# Side-chain replacements in an antibody Fv against a Metallibacterium DUF4177 protein

The target, a DUF4177 domain-containing protein from Metallibacterium, presented a glycine-containing loop with few polar side chains. A binder had to accommodate its hydrophobic groups while finding hydrogen-bond partners for its backbone.

Target sequence: MRAGHFFHIENANMTADDIRFEYQVIQLKPAFIGGVTDDALQAALNAAGREGWELVQILYAQNPDLGMRLVCKRAR

Starting Fv: VH: QVQLLQSGAELVRPGASVTLSCKASGYNFTKYAYHWVKQTPVRGLDWIGAFIPIKNKTASNQKVKGRAILTADKSSSTAYMELRSLTSEDSAVYYCTRTSLDGKDSVWGTGTTVTVSS VL: DVLMTQTPLSLPVSLGGQASISCRSSQSPEDEYISVVREWYLQKPGQSPKLLIYKGSNRASGVPDRFSGSGSGTDFTLKISRVETEDLGVYYCFQEGDKQHTFGGGTKLEIK

All structures, and all verdicts on whether binding rose, fell or held steady, came from computation rather than measurement. Residues are numbered sequentially along each chain, not by an antibody scheme. Binder residues carry the prefix VH or VL, and unprefixed residues belong to the target.

## CDR-L1 and CDR-H2 along the target loop

The first variant was VL Y33→A. This CDR-L1 tyrosine had rested against L28 and A44 and shared a backbone hydrogen bond with K29. With the replacement, the predicted hold on the target tightened, and the variant became the running best. Alanine kept the L28 contact and the hydrogen bond but lost A44, while VL E30 gained a salt bridge to R50. Removing the ring may have let CDR-L1 settle more favorably.

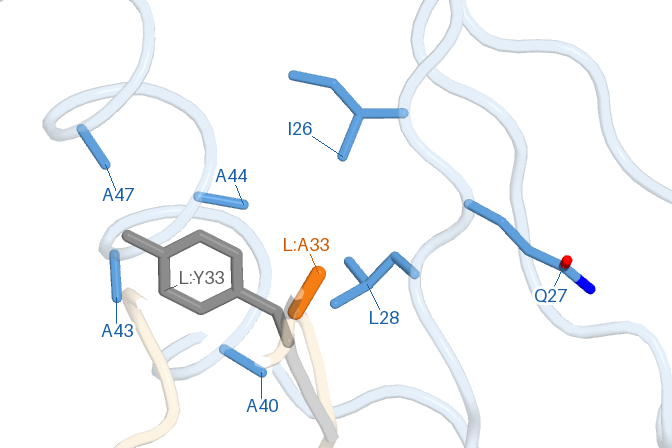
VL Y33→A near L28, A43 and A44, with the old side chain gray, the new one orange and target residues blue. In every panel, a dashed line is a polar contact in that particular model; some don't hold up in repeat predictions, and the text doesn't count them.

Next came VH K57→R + VL A33→G. The CDR-H2 lysine had contacted F32, hydrogen-bonded to its backbone and formed a salt bridge with D65, while the alanine touched L28. Engagement was predicted to be impaired. Arginine retained the lysine's interactions and added a bond to the A31 backbone, but glycine lost L28. VL I34 left K29, and VL E30 gave up A43 and R50 to approach the like-charged D39. A more flexible CDR-L1 was a plausible cause, although neither replacement was tested alone.

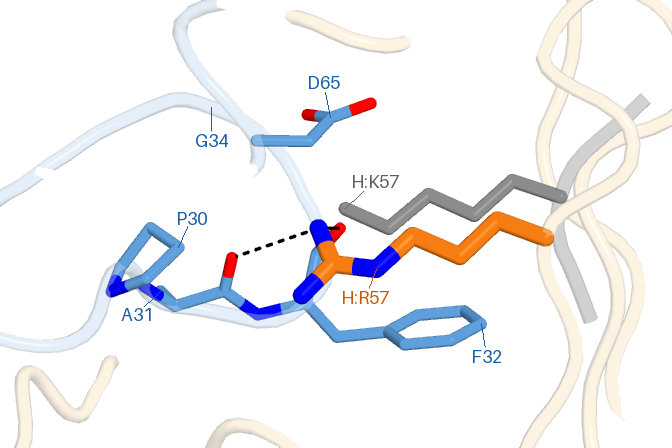
VH K57→R beside A31, F32 and D65.

VH F51→W enlarged a CDR-H2 residue that only grazed F32. Modelled recognition was about equal to that of the running best. Tryptophan remained just as peripheral, and a new salt bridge between VH K55 and D65 brought no evident benefit.

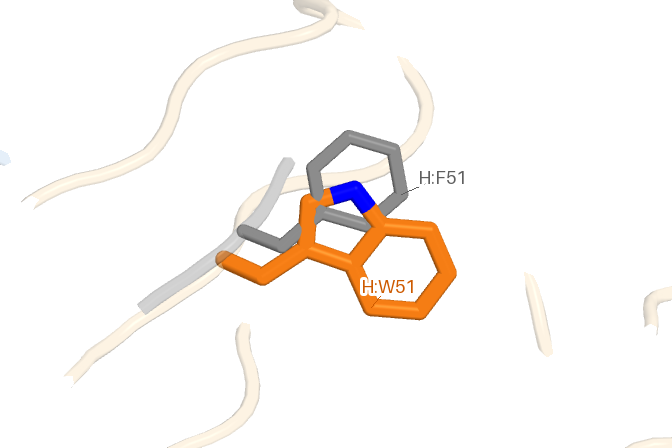
VH F51→W, with no target residue close enough to be drawn.

VH T58→V exchanged a hydroxyl for a methyl group at another position marginal to F32. The variant was predicted to bind about as well as the running best. Valine made no firmer contact, suggesting that polarity here mattered little.

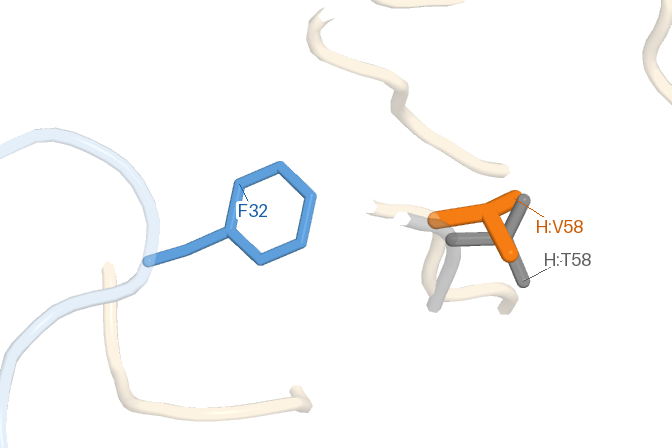
VH T58→V near F32.

VL I34→P replaced a CDR-L1 side chain that lay against K29. The model indicated a weakened interface. Proline lost K29 and merely brushed A40, VL A33 lost L28, and VL E30 lost A43 and R50. Because proline restricts the backbone, it probably disturbed the placement of the surrounding loop.

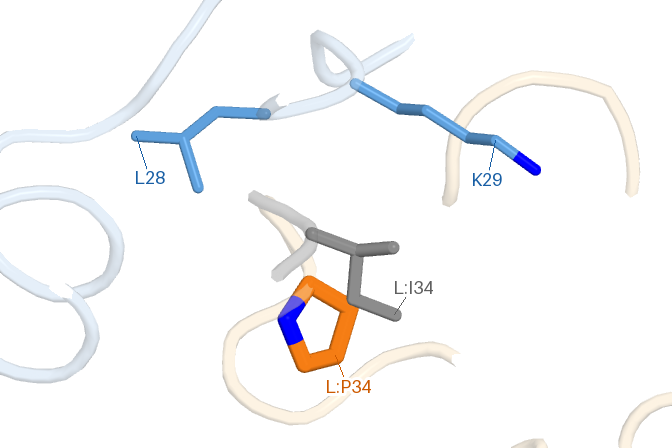
VL I34→P beside L28 and K29.

## CDR-L3 and CDR-L1 around K29 to F32

VL D98→F altered a CDR-L3 aspartate that skirted K29, P30, A31 and F32. The computed hold on the target was essentially unchanged. The ring settled against K29 and P30, but this added contact apparently did no more than compensate for the aspartate.

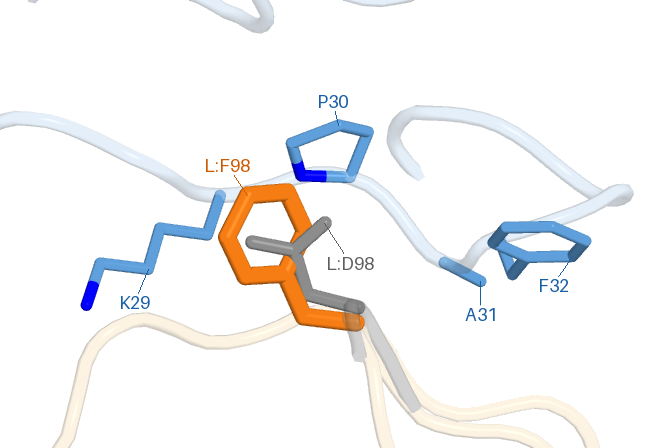
VL D98→F alongside K29, P30, A31 and F32.

VL G97→A added a methyl group to a glycine that formed a backbone hydrogen bond with F32. Engagement was predicted to be preserved. Alanine had no consistent target contact, VL E96 lost its bond to the I33 backbone, and VL E30 lost A43 and R50. New salt bridges, from VL E32 to R50 and VL D98 to K29, may have compensated, along with contact between VH L101 and I33.

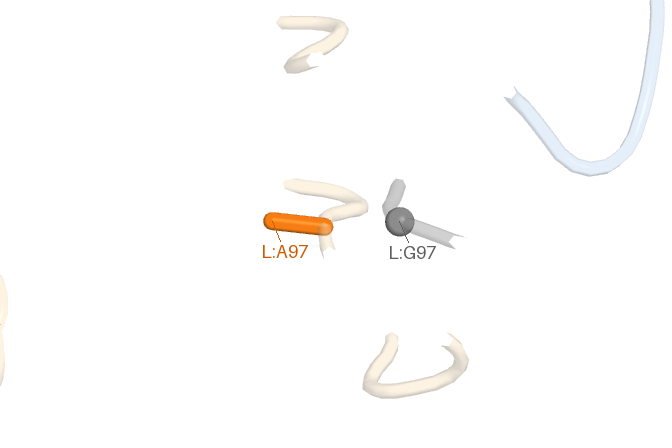
VL G97→A, with no target residue near enough to show.

VL S35→A + VL G97→D changed that glycine together with a CDR-L1 serine. The serine had hydrogen-bonded to the backbones of K29 and T37 and nestled against P30, A31 and V36. Modelled recognition was poorer than in the running best. Alanine made backbone-to-backbone bonds with K29 and A31 but lacked the hydroxyl's bonds. Aspartate kept the backbone bond to F32, and VL E30 again lost A43 and R50. Either the missing hydroxyl or the added charge could have been responsible.

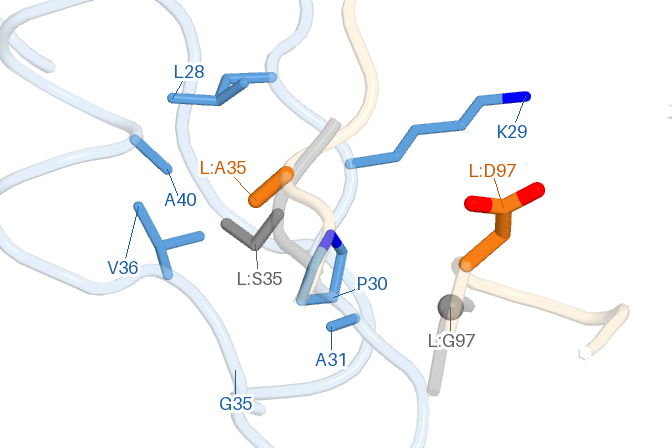
The VL S35→A + VL G97→D variant near K29, P30, A31 and V36.

VL D98→Y placed a different ring at the aspartate that loosely bordered K29 to F32. Versus the running best, this was predicted to be an equally good binder. Like phenylalanine, tyrosine lay against K29 and P30. VL S35 traded one bond to K29 for bonds to A31, G35 and T37. The position thus seemed to accept acidic and aromatic side chains alike.

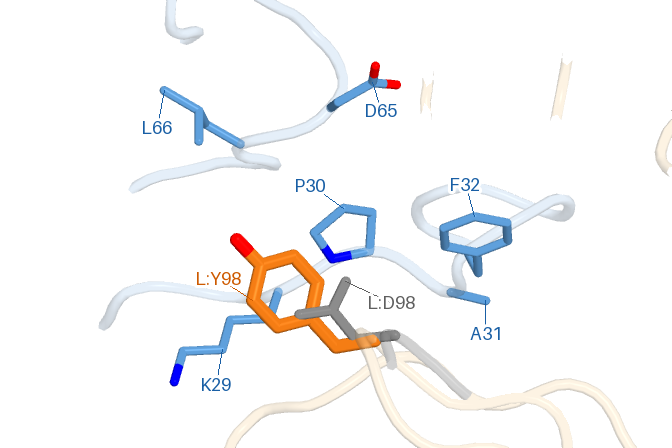
VL D98→Y near K29, P30, F32 and D65.

## The CDR3 loops and neighboring side chains

VH G103→F + VL H101→L changed both CDR3 loops. The glycine had made no lasting target contact, and the histidine had lain against F32. The model indicated a strengthened interface, and both replacements were carried into the running best. Phenylalanine reached I33 and G34, while leucine maintained contact with F32. Together they probably gave the hydrophobic tip of the target loop a more complete nonpolar enclosure, but their contributions were not separated.

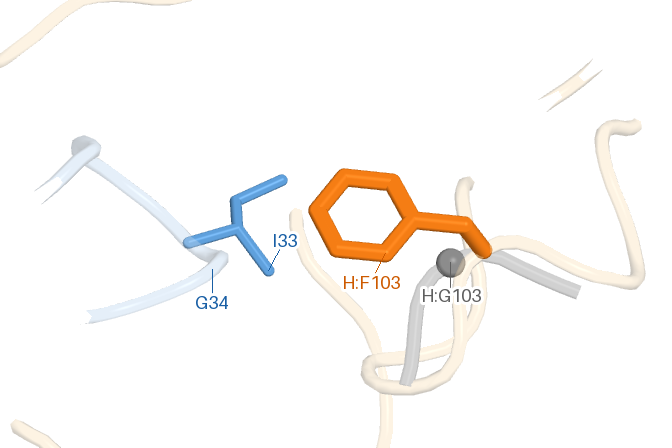
VH G103→F beside I33 and G34.

VL S35→N lengthened the serine that bonded to the K29 and T37 backbones and touched P30, A31, V36 and T37. The predicted hold on the target loosened. Asparagine bonded to T37 and the G35 backbone and touched V36 and A40, but lost K29, P30 and A31. VH K57 also lost its salt bridge to D65, and VL A33 left L28. The larger amide probably could not fit where the serine had sat.

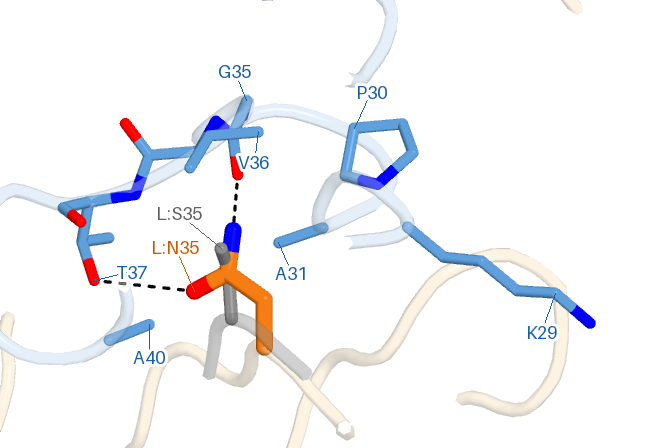
VL S35→N among K29, P30, G35, V36 and T37.

VL I34→L + VL L101→F replaced side chains touching K29 and F32, respectively. Engagement was expected to be impaired. Each new residue kept its predecessor's partner, so the contacts did not explain the result. A poorer steric fit at either position was possible.

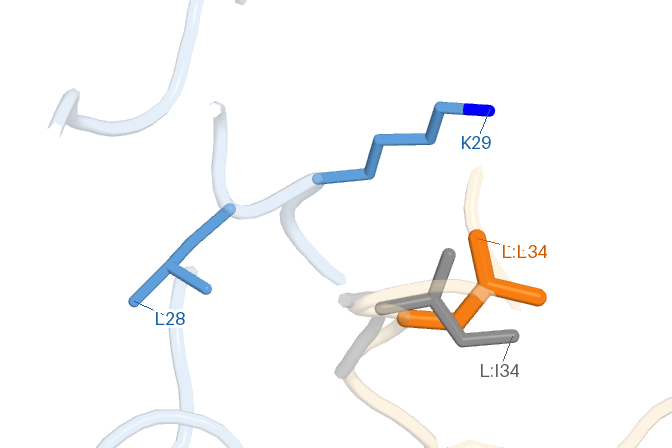
VL I34→L next to L28 and K29.

VH A59→S added a hydroxyl to a CDR-H2 alanine bordering F32. Computed recognition matched that of the running best. Serine kept the contact, presumably because it was small enough to fit the same space.

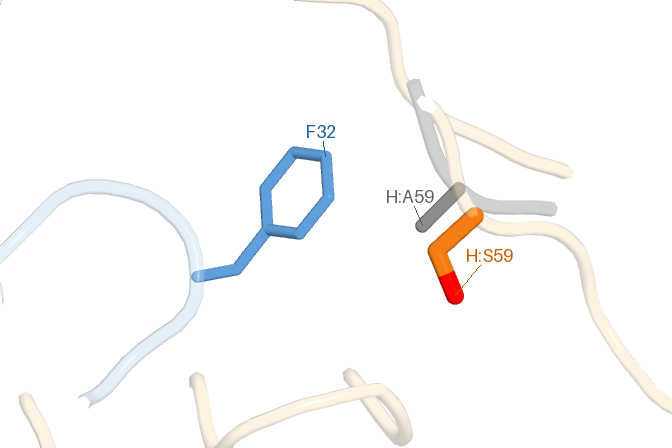
VH A59→S against F32.

VL L101→R introduced a positive charge in place of the leucine adjoining F32. This variant was predicted to be a far weaker binder than the running best. Arginine still touched F32, and VL D98 gained contact with K29. Histidine and leucine had both been accommodated here, so the likely cost was confining a long, charged group beside the ring, away from water.

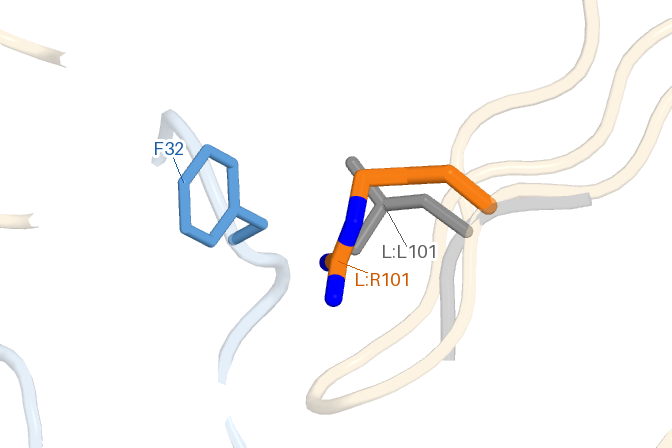
VL L101→R against F32.

## The rim beside A31 to T37

VL V37→Y enlarged a CDR-L1 valine that only lightly touched A31, G34 and T37. The model indicated a strengthened interface, and the variant became the running best. Tyrosine lay against A31, G34, G35 and T37 and hydrogen-bonded to the G35 backbone. VH K57 gained a bond to the A31 backbone, and VH T99 met I33. VL A33 shifted from L28 and K29 toward A43, and VL I34 left K29. Glycines leave their backbone accessible, which probably suited a flat ring with a polar tip well enough to outweigh those losses.

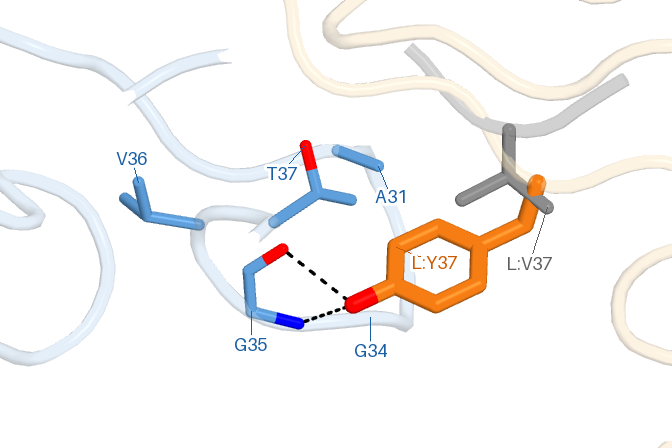
VL V37→Y along A31, G34, G35 and T37.

VH T58→I placed a larger hydrophobic group at the threonine on the fringe of F32. The predicted hold on the target stayed about the same. Isoleucine, like valine before it, remained only marginally in contact.

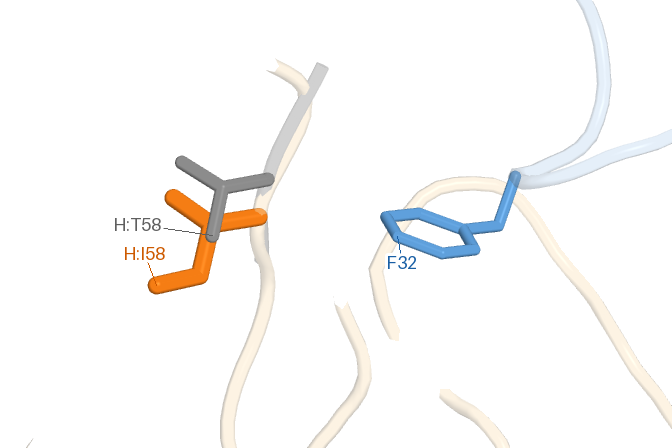
VH T58→I near F32.

## The assembled interface

The best design overall carried VH G103→F + VL Y33→A + VL V37→Y + VL H101→L. It was predicted to bind far better than the starting Fv, with moderate confidence in the modelled interface.

Final Fv: VH: QVQLLQSGAELVRPGASVTLSCKASGYNFTKYAYHWVKQTPVRGLDWIGAFIPIKNKTASNQKVKGRAILTADKSSSTAYMELRSLTSEDSAVYYCTRTSLDFKDSVWGTGTTVTVSS VL: DVLMTQTPLSLPVSLGGQASISCRSSQSPEDEAISVYREWYLQKPGQSPKLLIYKGSNRASGVPDRFSGSGSGTDFTLKISRVETEDLGVYYCFQEGDKQLTFGGGTKLEIK

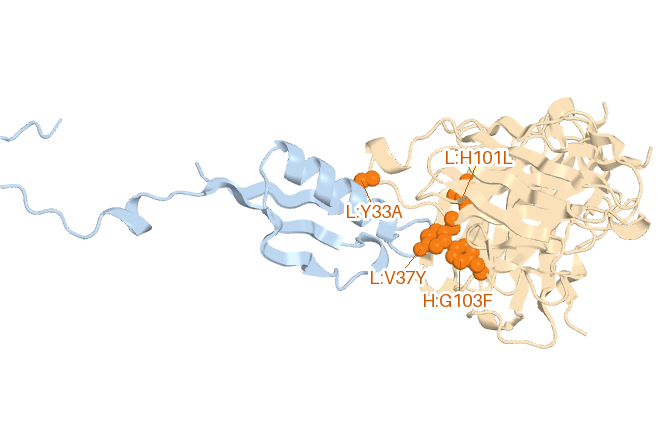
The whole final complex, with the target pale blue, the binder pale orange and side chains that differ from the start as orange spheres.

The predictions favored a largely nonpolar enclosure for F32 and I33. VH A50, VH I52, VH A59 and VL L101 surrounded F32, while VH A33, VH I52, VH T99, VH L101 and VH F103 met I33. Polar partners complemented this enclosure. VL E96, never varied, bonded to the backbone from F32 to G34, and VH K57 linked the A31 and F32 backbone with D65. In CDR-L1, the predictions favored alanine over tyrosine at VL 33, a small hydroxyl side chain at VL 35, and tyrosine at VL 37 against the target's glycines.

The predictions disfavored arginine at VL 101 most strongly, followed by proline at VL 34 and asparagine at VL 35. Glycine at VL 33, aspartate at VL 97 and phenylalanine at VL 101 were among the replacements implicated only in pairs. Added bulk or hydrophobicity at VH 51, VH 58 and VL 98 brought no predicted gain, whereas rings reaching the I33 to G35 stretch featured in two of the favored variants.